Reading the interface of a minibinder for D-aminoacyl-tRNA deacylase

The surface this binder covers on bacterial D-aminoacyl-tRNA deacylase is mostly the exposed side of a helix, with neighboring loops along its edge. It mixes small hydrophobic patches with charged and polar side chains, and a 72-residue minibinder lays two helices against it.

Target sequence: MRAVVQRVLQASVAIDGAVHGAIDGGLLVYLGVGKGDGPKESEWLLGKLLGLRIFANAEGKMDRSVLDVGGALLLVSQFTLYGDLKKGLRPSFEGAMEPALARASYDDFVTRARQRIRVETGVFAADMRVSSVNDGPVTIWIDSEKSAGMSR

Starting binder sequence: GEEEEKEEKKKELTEYLMYIFLSRAKTIIEAFLERAKNSKSESEFKRLLKRFIDEMKDAIKTFKEVLPEILQ

In silico complex, binder last:
Amino acid sequence: MRAVVQRVLQASVAIDGAVHGAIDGGLLVYLGVGKGDGPKESEWLLGKLLGLRIFANAEGKMDRSVLDVGGALLLVSQFTLYGDLKKGLRPSFEGAMEPALARASYDDFVTRARQRIRVETGVFAADMRVSSVNDGPVTIWIDSEKSAGMSR
Amino acid sequence: GEEEEKEEKKKELTEYLMYIFLSRAKTIIEAFLERAKNSKSESEFKRLLKRFIDEMKDAIKTFKEVLPEILQ
Repeated sequence: MRAVVQRVLQASVAIDGAVHGAIDGGLLVYLGVGKGDGPKESEWLLGKLLGLRIFANAEGKMDRSVLDVGGALLLVSQFTLYGDLKKGLRPSFEGAMEPALARASYDDFVTRARQRIRVETGVFAADMRVSSVNDGPVTIWIDSEKSAGMSR
Repeated sequence: GEEEEKEEKKKELTEYLMYIFLSRAKTIIEAFLERAKNSKSESEFKRLLKRFIDEMKDAIKTFKEVLPEILQ
């Protein structure tokens, strides 16, 4: 399971010219579901998102989580995080979970996250316009398959 | 041959979908039971019950929409 995480002052998703989901302070999360991903990967990645200490404390150091600062998540499905250019300039997405199952896994992730924090979403596989103000900037790449903390 | 491999993959995908769905439903049920146990008013309980119903409906909707796609 892969994520690109950005600390934001605000973020929103528009579909057909109308805002579908929006947050003020928090994390914009592009989430990709890979082959073999399930609830175990979802729990692990969600734990990392909620515990990630990238918000400033009283001394201006990155030491607070999104939960500590009362922020929200904007979750956007993004299978293109599995884009592979090893064979040329046209991306291969062979590592991405098949769309039908990826939708089920994405919806499961959203349900889990909403038990712990305010979550806004886009729409799975929709043509989305994402707007954000990255606060920092701060951008973190997370890959459950490359983490020492995930069992294989 | 090819037909047996195709049927076995459909079975594996179906079992995986069921696993995801049951895990999601368990999460929804456990969250409701914990929050309802600690609710302090009828209006809070009614709000929790509506959330539970809406979340379960969405989980079932996803399962019903995905299952035909993997059986093709």

Each round makes one or two substitutions in the working design, meaning the best variant so far, and is judged against it. All structures and binding effects here come from computation, and none has been measured.

Round 1. What does A31Y do in the binder's first helix?

Prediction: The modelled interface deteriorates sharply. A31 rests against target Q115, whereas the tyrosine variant cannot be placed on the target with confidence. A spot that suits a methyl group probably lacks room for an aromatic ring. Alanine stays.

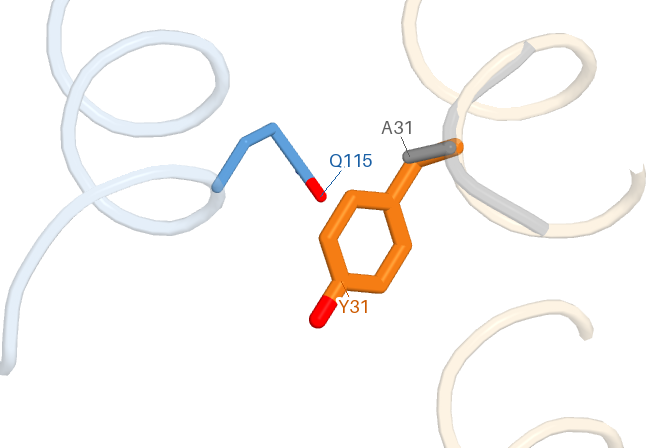
A31Y overlaid on the earlier pose, with the old side chain gray, the new one orange and target Q115 blue. Dashes in these pictures mark polar contacts in a single prediction; only those that persist from model to model count as bonds in the text.

Round 2. How does I20K, also in the first helix, fare?

Prediction: Predicted binding is greatly reduced. I20 lies against target A104 and D108, and with lysine no reliable pose emerges. Although lysine could in principle pair with the aspartate, this position seems to need hydrophobic packing more than a complementary charge.

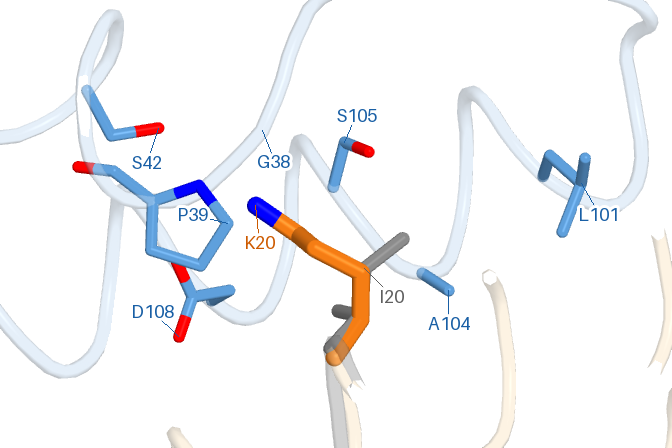
I20K overlaid on the earlier pose, among target residues including P39, A104 and D108.

Round 3. What happens with T62W in the second helix?

Prediction: The variant is far inferior by the score. T62 touches target A104 and hydrogen bonds to target D107, while the tryptophan variant has no convincing placement. Both the added bulk and the missing hydroxyl could be responsible.

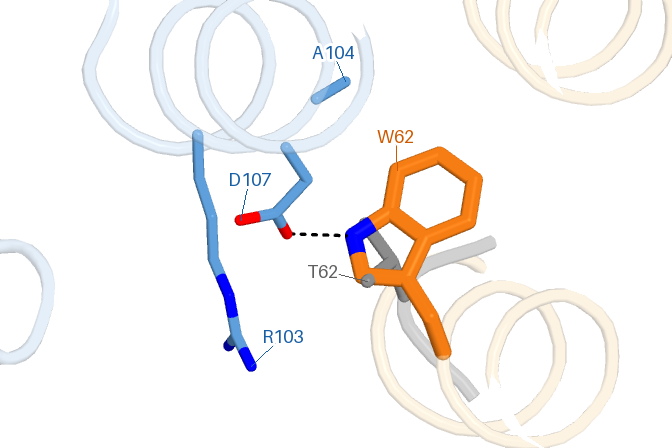
T62W beside target R103, A104 and D107.

Round 4. What comes of pairing R24L in the first helix with E65H in the second?

Prediction: Expected binding falls steeply. R24 lies across target D107, D108 and T111, hydrogen bonding to the threonine, and binder E65 forms a salt bridge with target R103. Replacing both removes charges that complement the target, which may explain why the binding arrangement becomes uncertain.

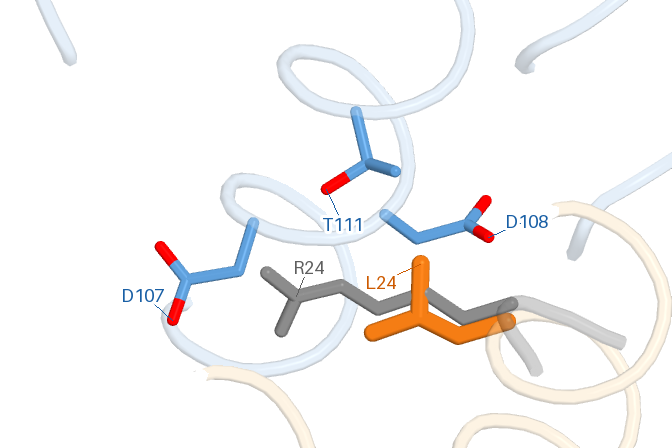
The R24L half of the pair, with target D107, D108 and T111.

Round 5. And what does R24L do alone?

Prediction: Predicted binding is reduced. Leucine still meets target D108 and T111, but loses the contact with D107 and the hydrogen bond to T111. The milder loss suggests that E65H added to the damage in round 4. The starting sequence remains the working design.

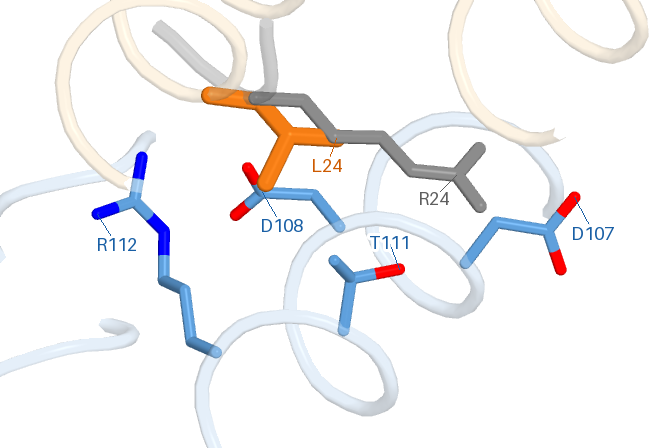
R24L against target D107, D108, T111 and R112.

Round 6. How does the first helix take Y16F together with L17K?

Prediction: The modelled interface deteriorates badly. Y16 hydrogen bonds to the backbone of target loop residues G36, D37 and G38 and leans on target M97, while binder L17 covers target L101. Phenylalanine lacks the hydroxyl, and lysine brings charge to a hydrophobic contact. Either could explain why no dependable pose remains.

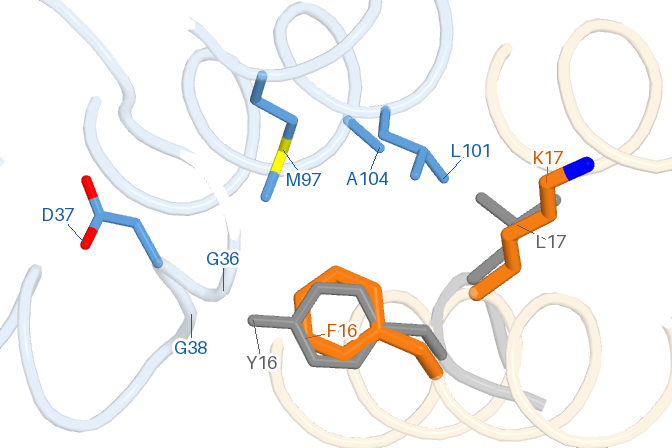
Y16F and L17K near target G36, D37, G38, M97 and L101.

Round 7. What is the effect of Y16E with R24F?

Prediction: Predicted binding is improved, and both substitutions enter the working design. E16 gives up the loop hydrogen bonds and target M97, settling against target L101. F24 keeps arginine's contacts with target D107, D108 and T111, and a backbone hydrogen bond with D108 replaces the bond to T111. Binder I20 also reaches target S105. The ring may cover the helix surface well, but the pairing prevents crediting either substitution.

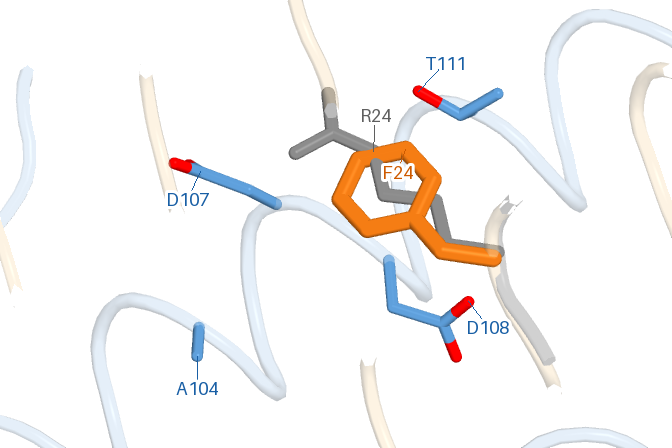
R24F with target A104, D107, D108 and T111.

Round 8. What follows from reversing a charge in the second helix with E55R?

Prediction: Computed binding is strongly reduced. E55 hydrogen bonds to target Q115, and the arginine variant finds no trustworthy pose. Arginine's side chain cannot accept a hydrogen bond as glutamate's does, and it may also be repelled by nearby target R114.

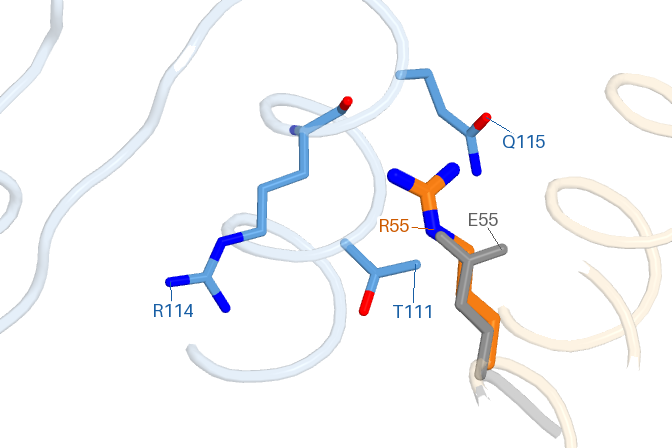
E55R near target T111, R114 and Q115.

Round 9. How do R51Y and E55D fare together in the same region?

Prediction: By the score, this pair is far inferior. R51 hydrogen bonds to the backbone of target R114, next to the bond from binder E55 to target Q115. With both changed, the binder's placement is unresolved. Aspartate keeps the charge but may be too short, and tyrosine may fit poorly. Neither is kept.

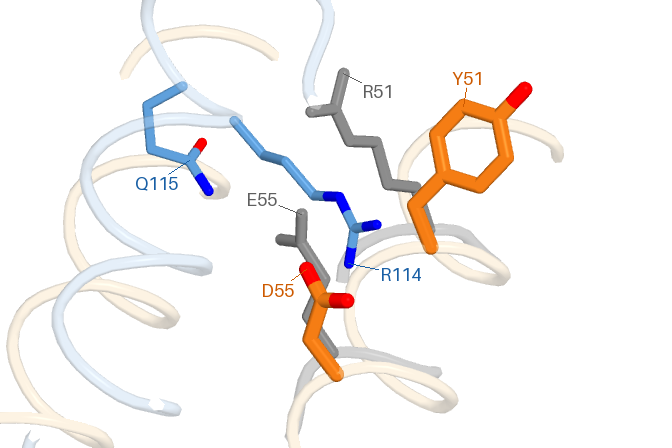
R51Y and E55D beside target R114 and Q115.

Round 10. What does F24M do in the first helix?

Prediction: The modelled interface improves greatly, and methionine joins the working design. M24 retains target D107 and D108 but drops phenylalanine's T111 contact and backbone hydrogen bond, while binder T27 gains a contact with target Q115. These contacts alone do not explain so large a gain. Perhaps a flexible, unbranched side chain lets the helices settle together more comfortably.

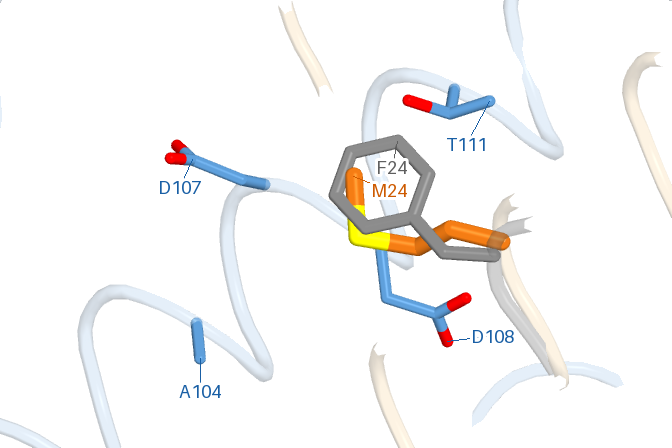
F24M with target A104, D107, D108 and T111.

Round 11. What happens when L13E accompanies E16Y in the first helix?

Prediction: The pair is superior by the score and is carried forward. L13 touches target E98 and L101, whereas E13 touches only L101. The restored Y16 keeps glutamate's contact with target L101, adds M97 and hydrogen bonds to the D37 backbone. Binder I20 trades target S105 for P39, and binder T27 gains target T111. Anchoring the loop again plausibly helps, though the two substitutions are not separated.

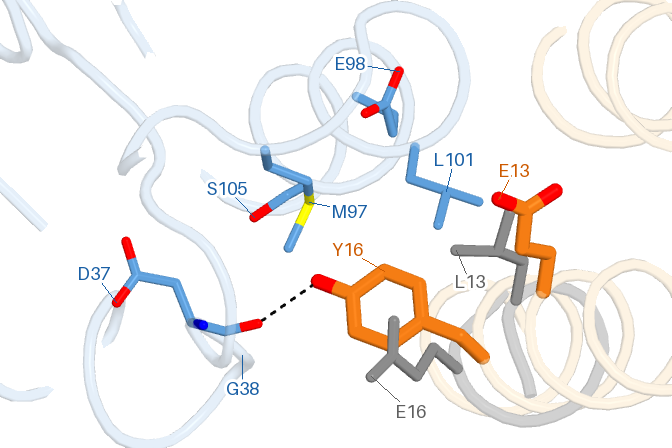
L13E and E16Y among target residues including D37, M97, E98 and L101.

Round 12. What do Y19L and E55L, one in each helix, do?

Prediction: Predicted binding is reduced. L19 sits on target P39 as tyrosine does, but L55 only grazes target Q115 and loses glutamate's hydrogen bond. The bond from binder R51 to the target R114 backbone also disappears. Lost polar contacts are a likely cause, although the smaller side chain at binder position 19 may contribute.

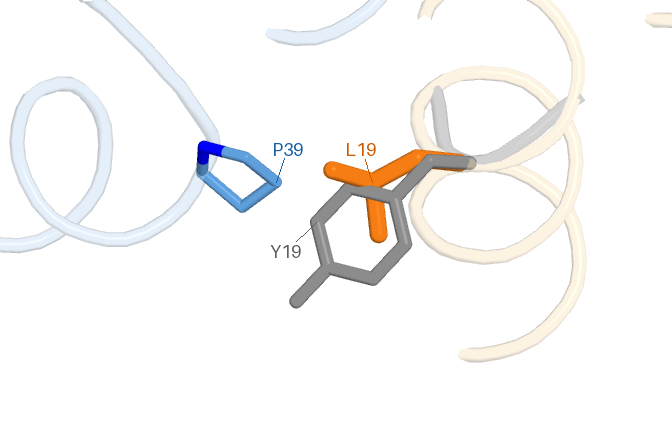
Y19L against target P39.

Round 13. How does the second helix respond to R51I?

Prediction: Predicted binding is essentially unchanged. Arginine's hydrogen bond to the target R114 backbone goes, and isoleucine makes no lasting contact with the target. That bond therefore looks dispensable, which shifts suspicion toward binder position 55 in rounds 9 and 12. The working design keeps R51.

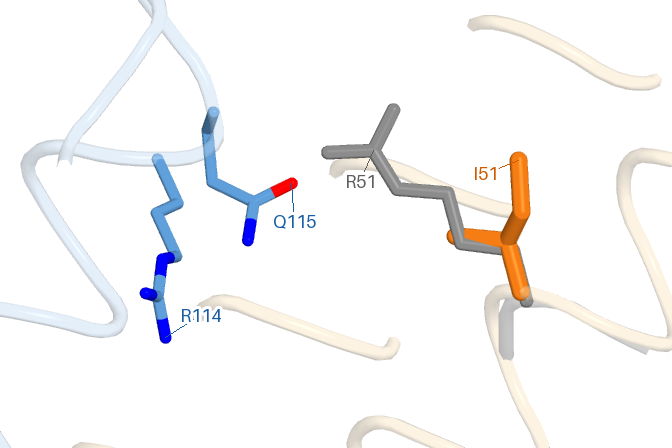
R51I near target R114 and Q115.

Round 14. What is the result of T62G?

Prediction: The modelled interface deteriorates severely. T62 fits against target A104 and D107 and hydrogen bonds to the latter, while glycine holds no consistent contact. Binder S23 also loses its bond to target D108, and binder T27 shifts from target T111 to R112. Glycine may loosen the helix as well as leave a gap. Together with round 3, this suggests a site sized for a small side chain.

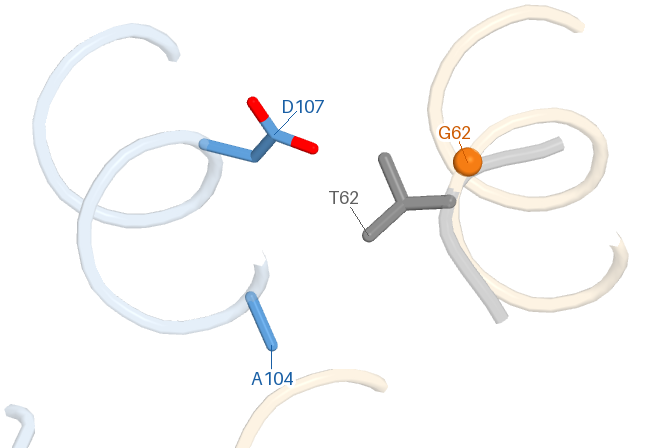
T62G beside target A104 and D107.

Round 15. Where does M24Y leave the design?

Prediction: It ends up far inferior by the score. M24 rests on target D107 and D108, and the tyrosine variant cannot be positioned reliably. Since phenylalanine is accommodated in round 7, the ring alone is an unlikely explanation. The extra hydroxyl may crowd the site, or the fit may have shifted with the intervening substitutions.

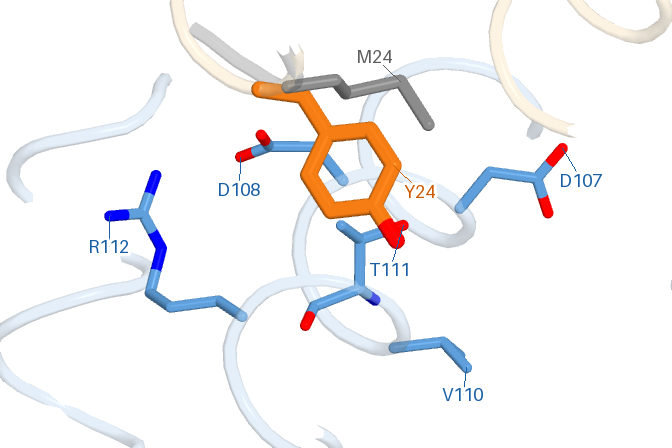
M24Y overlaid on the earlier pose, near target D107, D108, V110, T111 and R112.

Round 16. What about I20R combined with M24V?

Prediction: Expected binding drops heavily. I20 contacts target P39 and A104, and binder M24 contacts target D107 and D108, but the variant has no credible pose. As in round 2, a positive charge may be unwelcome in isoleucine's place. Short, branched valine could also fall short of methionine's reach.

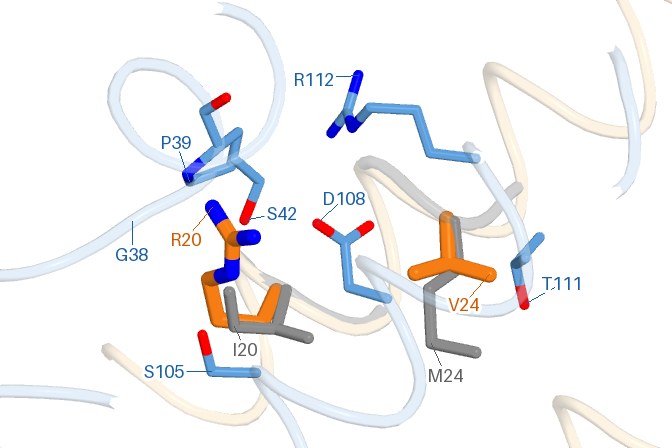
I20R and M24V overlaid on the earlier pose, with target residues including P39, S105, D108 and T111.

Round 17. What do V66T and E69L do near the end of the second helix?

Prediction: Computed binding stays about the same. Both positions touch target A100 before and after, although one becomes more polar and the other hydrophobic. This edge of the interface appears tolerant, and the working design retains V66 and E69.

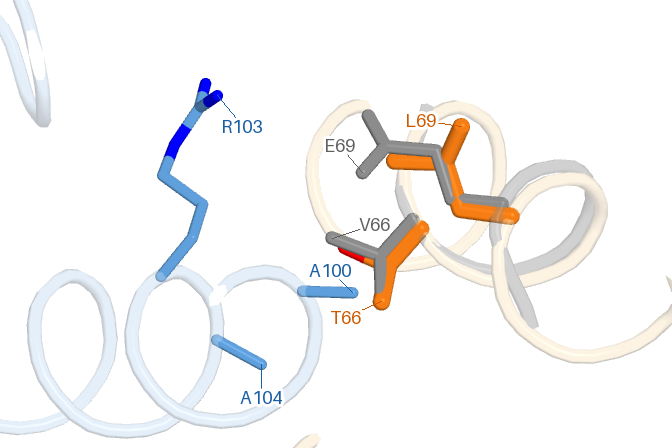
V66T and E69L with target A100, R103 and A104.

Round 18. How do E13L and E65D, one in each helix, fare?

Prediction: The modelled interface deteriorates. E13 lies against target L101, whereas leucine only brushes target E98 and L101. D65 preserves glutamate's contact and salt bridge with target R103. Looser packing or a strained bridge from the shorter aspartate could be responsible, but the contacts do not settle it.

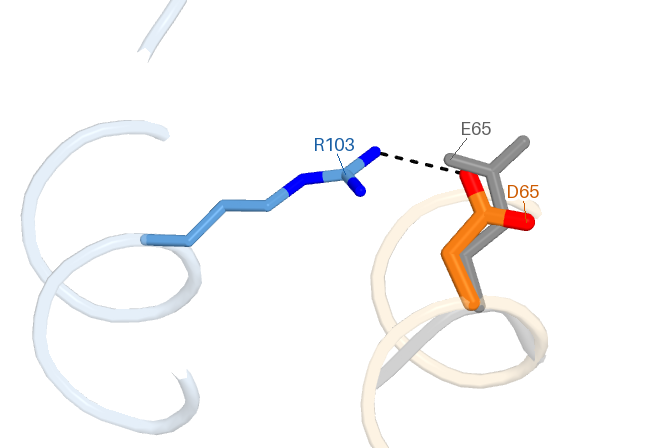
E65D beside target R103.

The best design overall is the working design from round 11, far superior to the start by the score and with a confidently predicted interface. Its net substitutions are L13E and R24M, since position 16 returns to tyrosine.

Final binder sequence: GEEEEKEEKKKEETEYLMYIFLSMAKTIIEAFLERAKNSKSESEFKRLLKRFIDEMKDAIKTFKEVLPEILQ

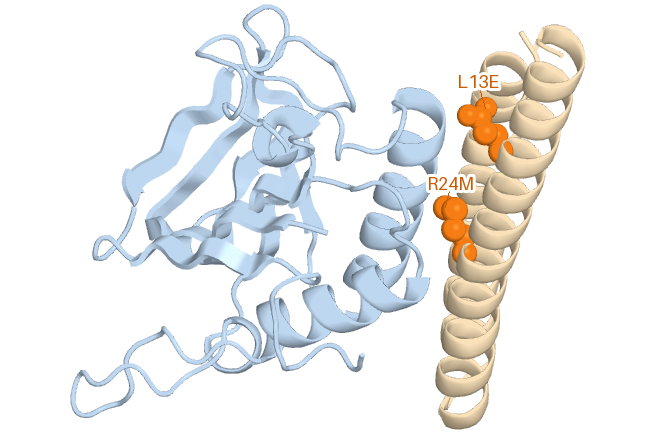
The final complex, with the target pale blue, the binder pale orange and side chains that differ from the start as orange spheres.

So what does this target want? Along the binder's first helix, the predictions favor hydrophobic I20 against target P39 and A104, flexible M24 over target D107 and D108, and small A31 beside target Q115. Methionine gives the clearest isolated gain, and its shape seems to matter, because leucine, phenylalanine and tyrosine each lose their single-substitution comparisons. Binder Y16, bonded to the target loop, and E13, on target L101, are favored as a pair.

Along the second helix, they favor small, hydrogen-bonding T62 at target D107 and glutamate at binder position 55 for target Q115. Binder E65 opposite target R103 also looks useful, though that evidence comes from paired substitutions. Binder positions 51, 66 and 69 appear more forgiving. The changes to avoid, by these predictions, are positive charge at binder positions 20 and 55, bulky rings at 31 and 62, glycine at 62 and tyrosine at 24.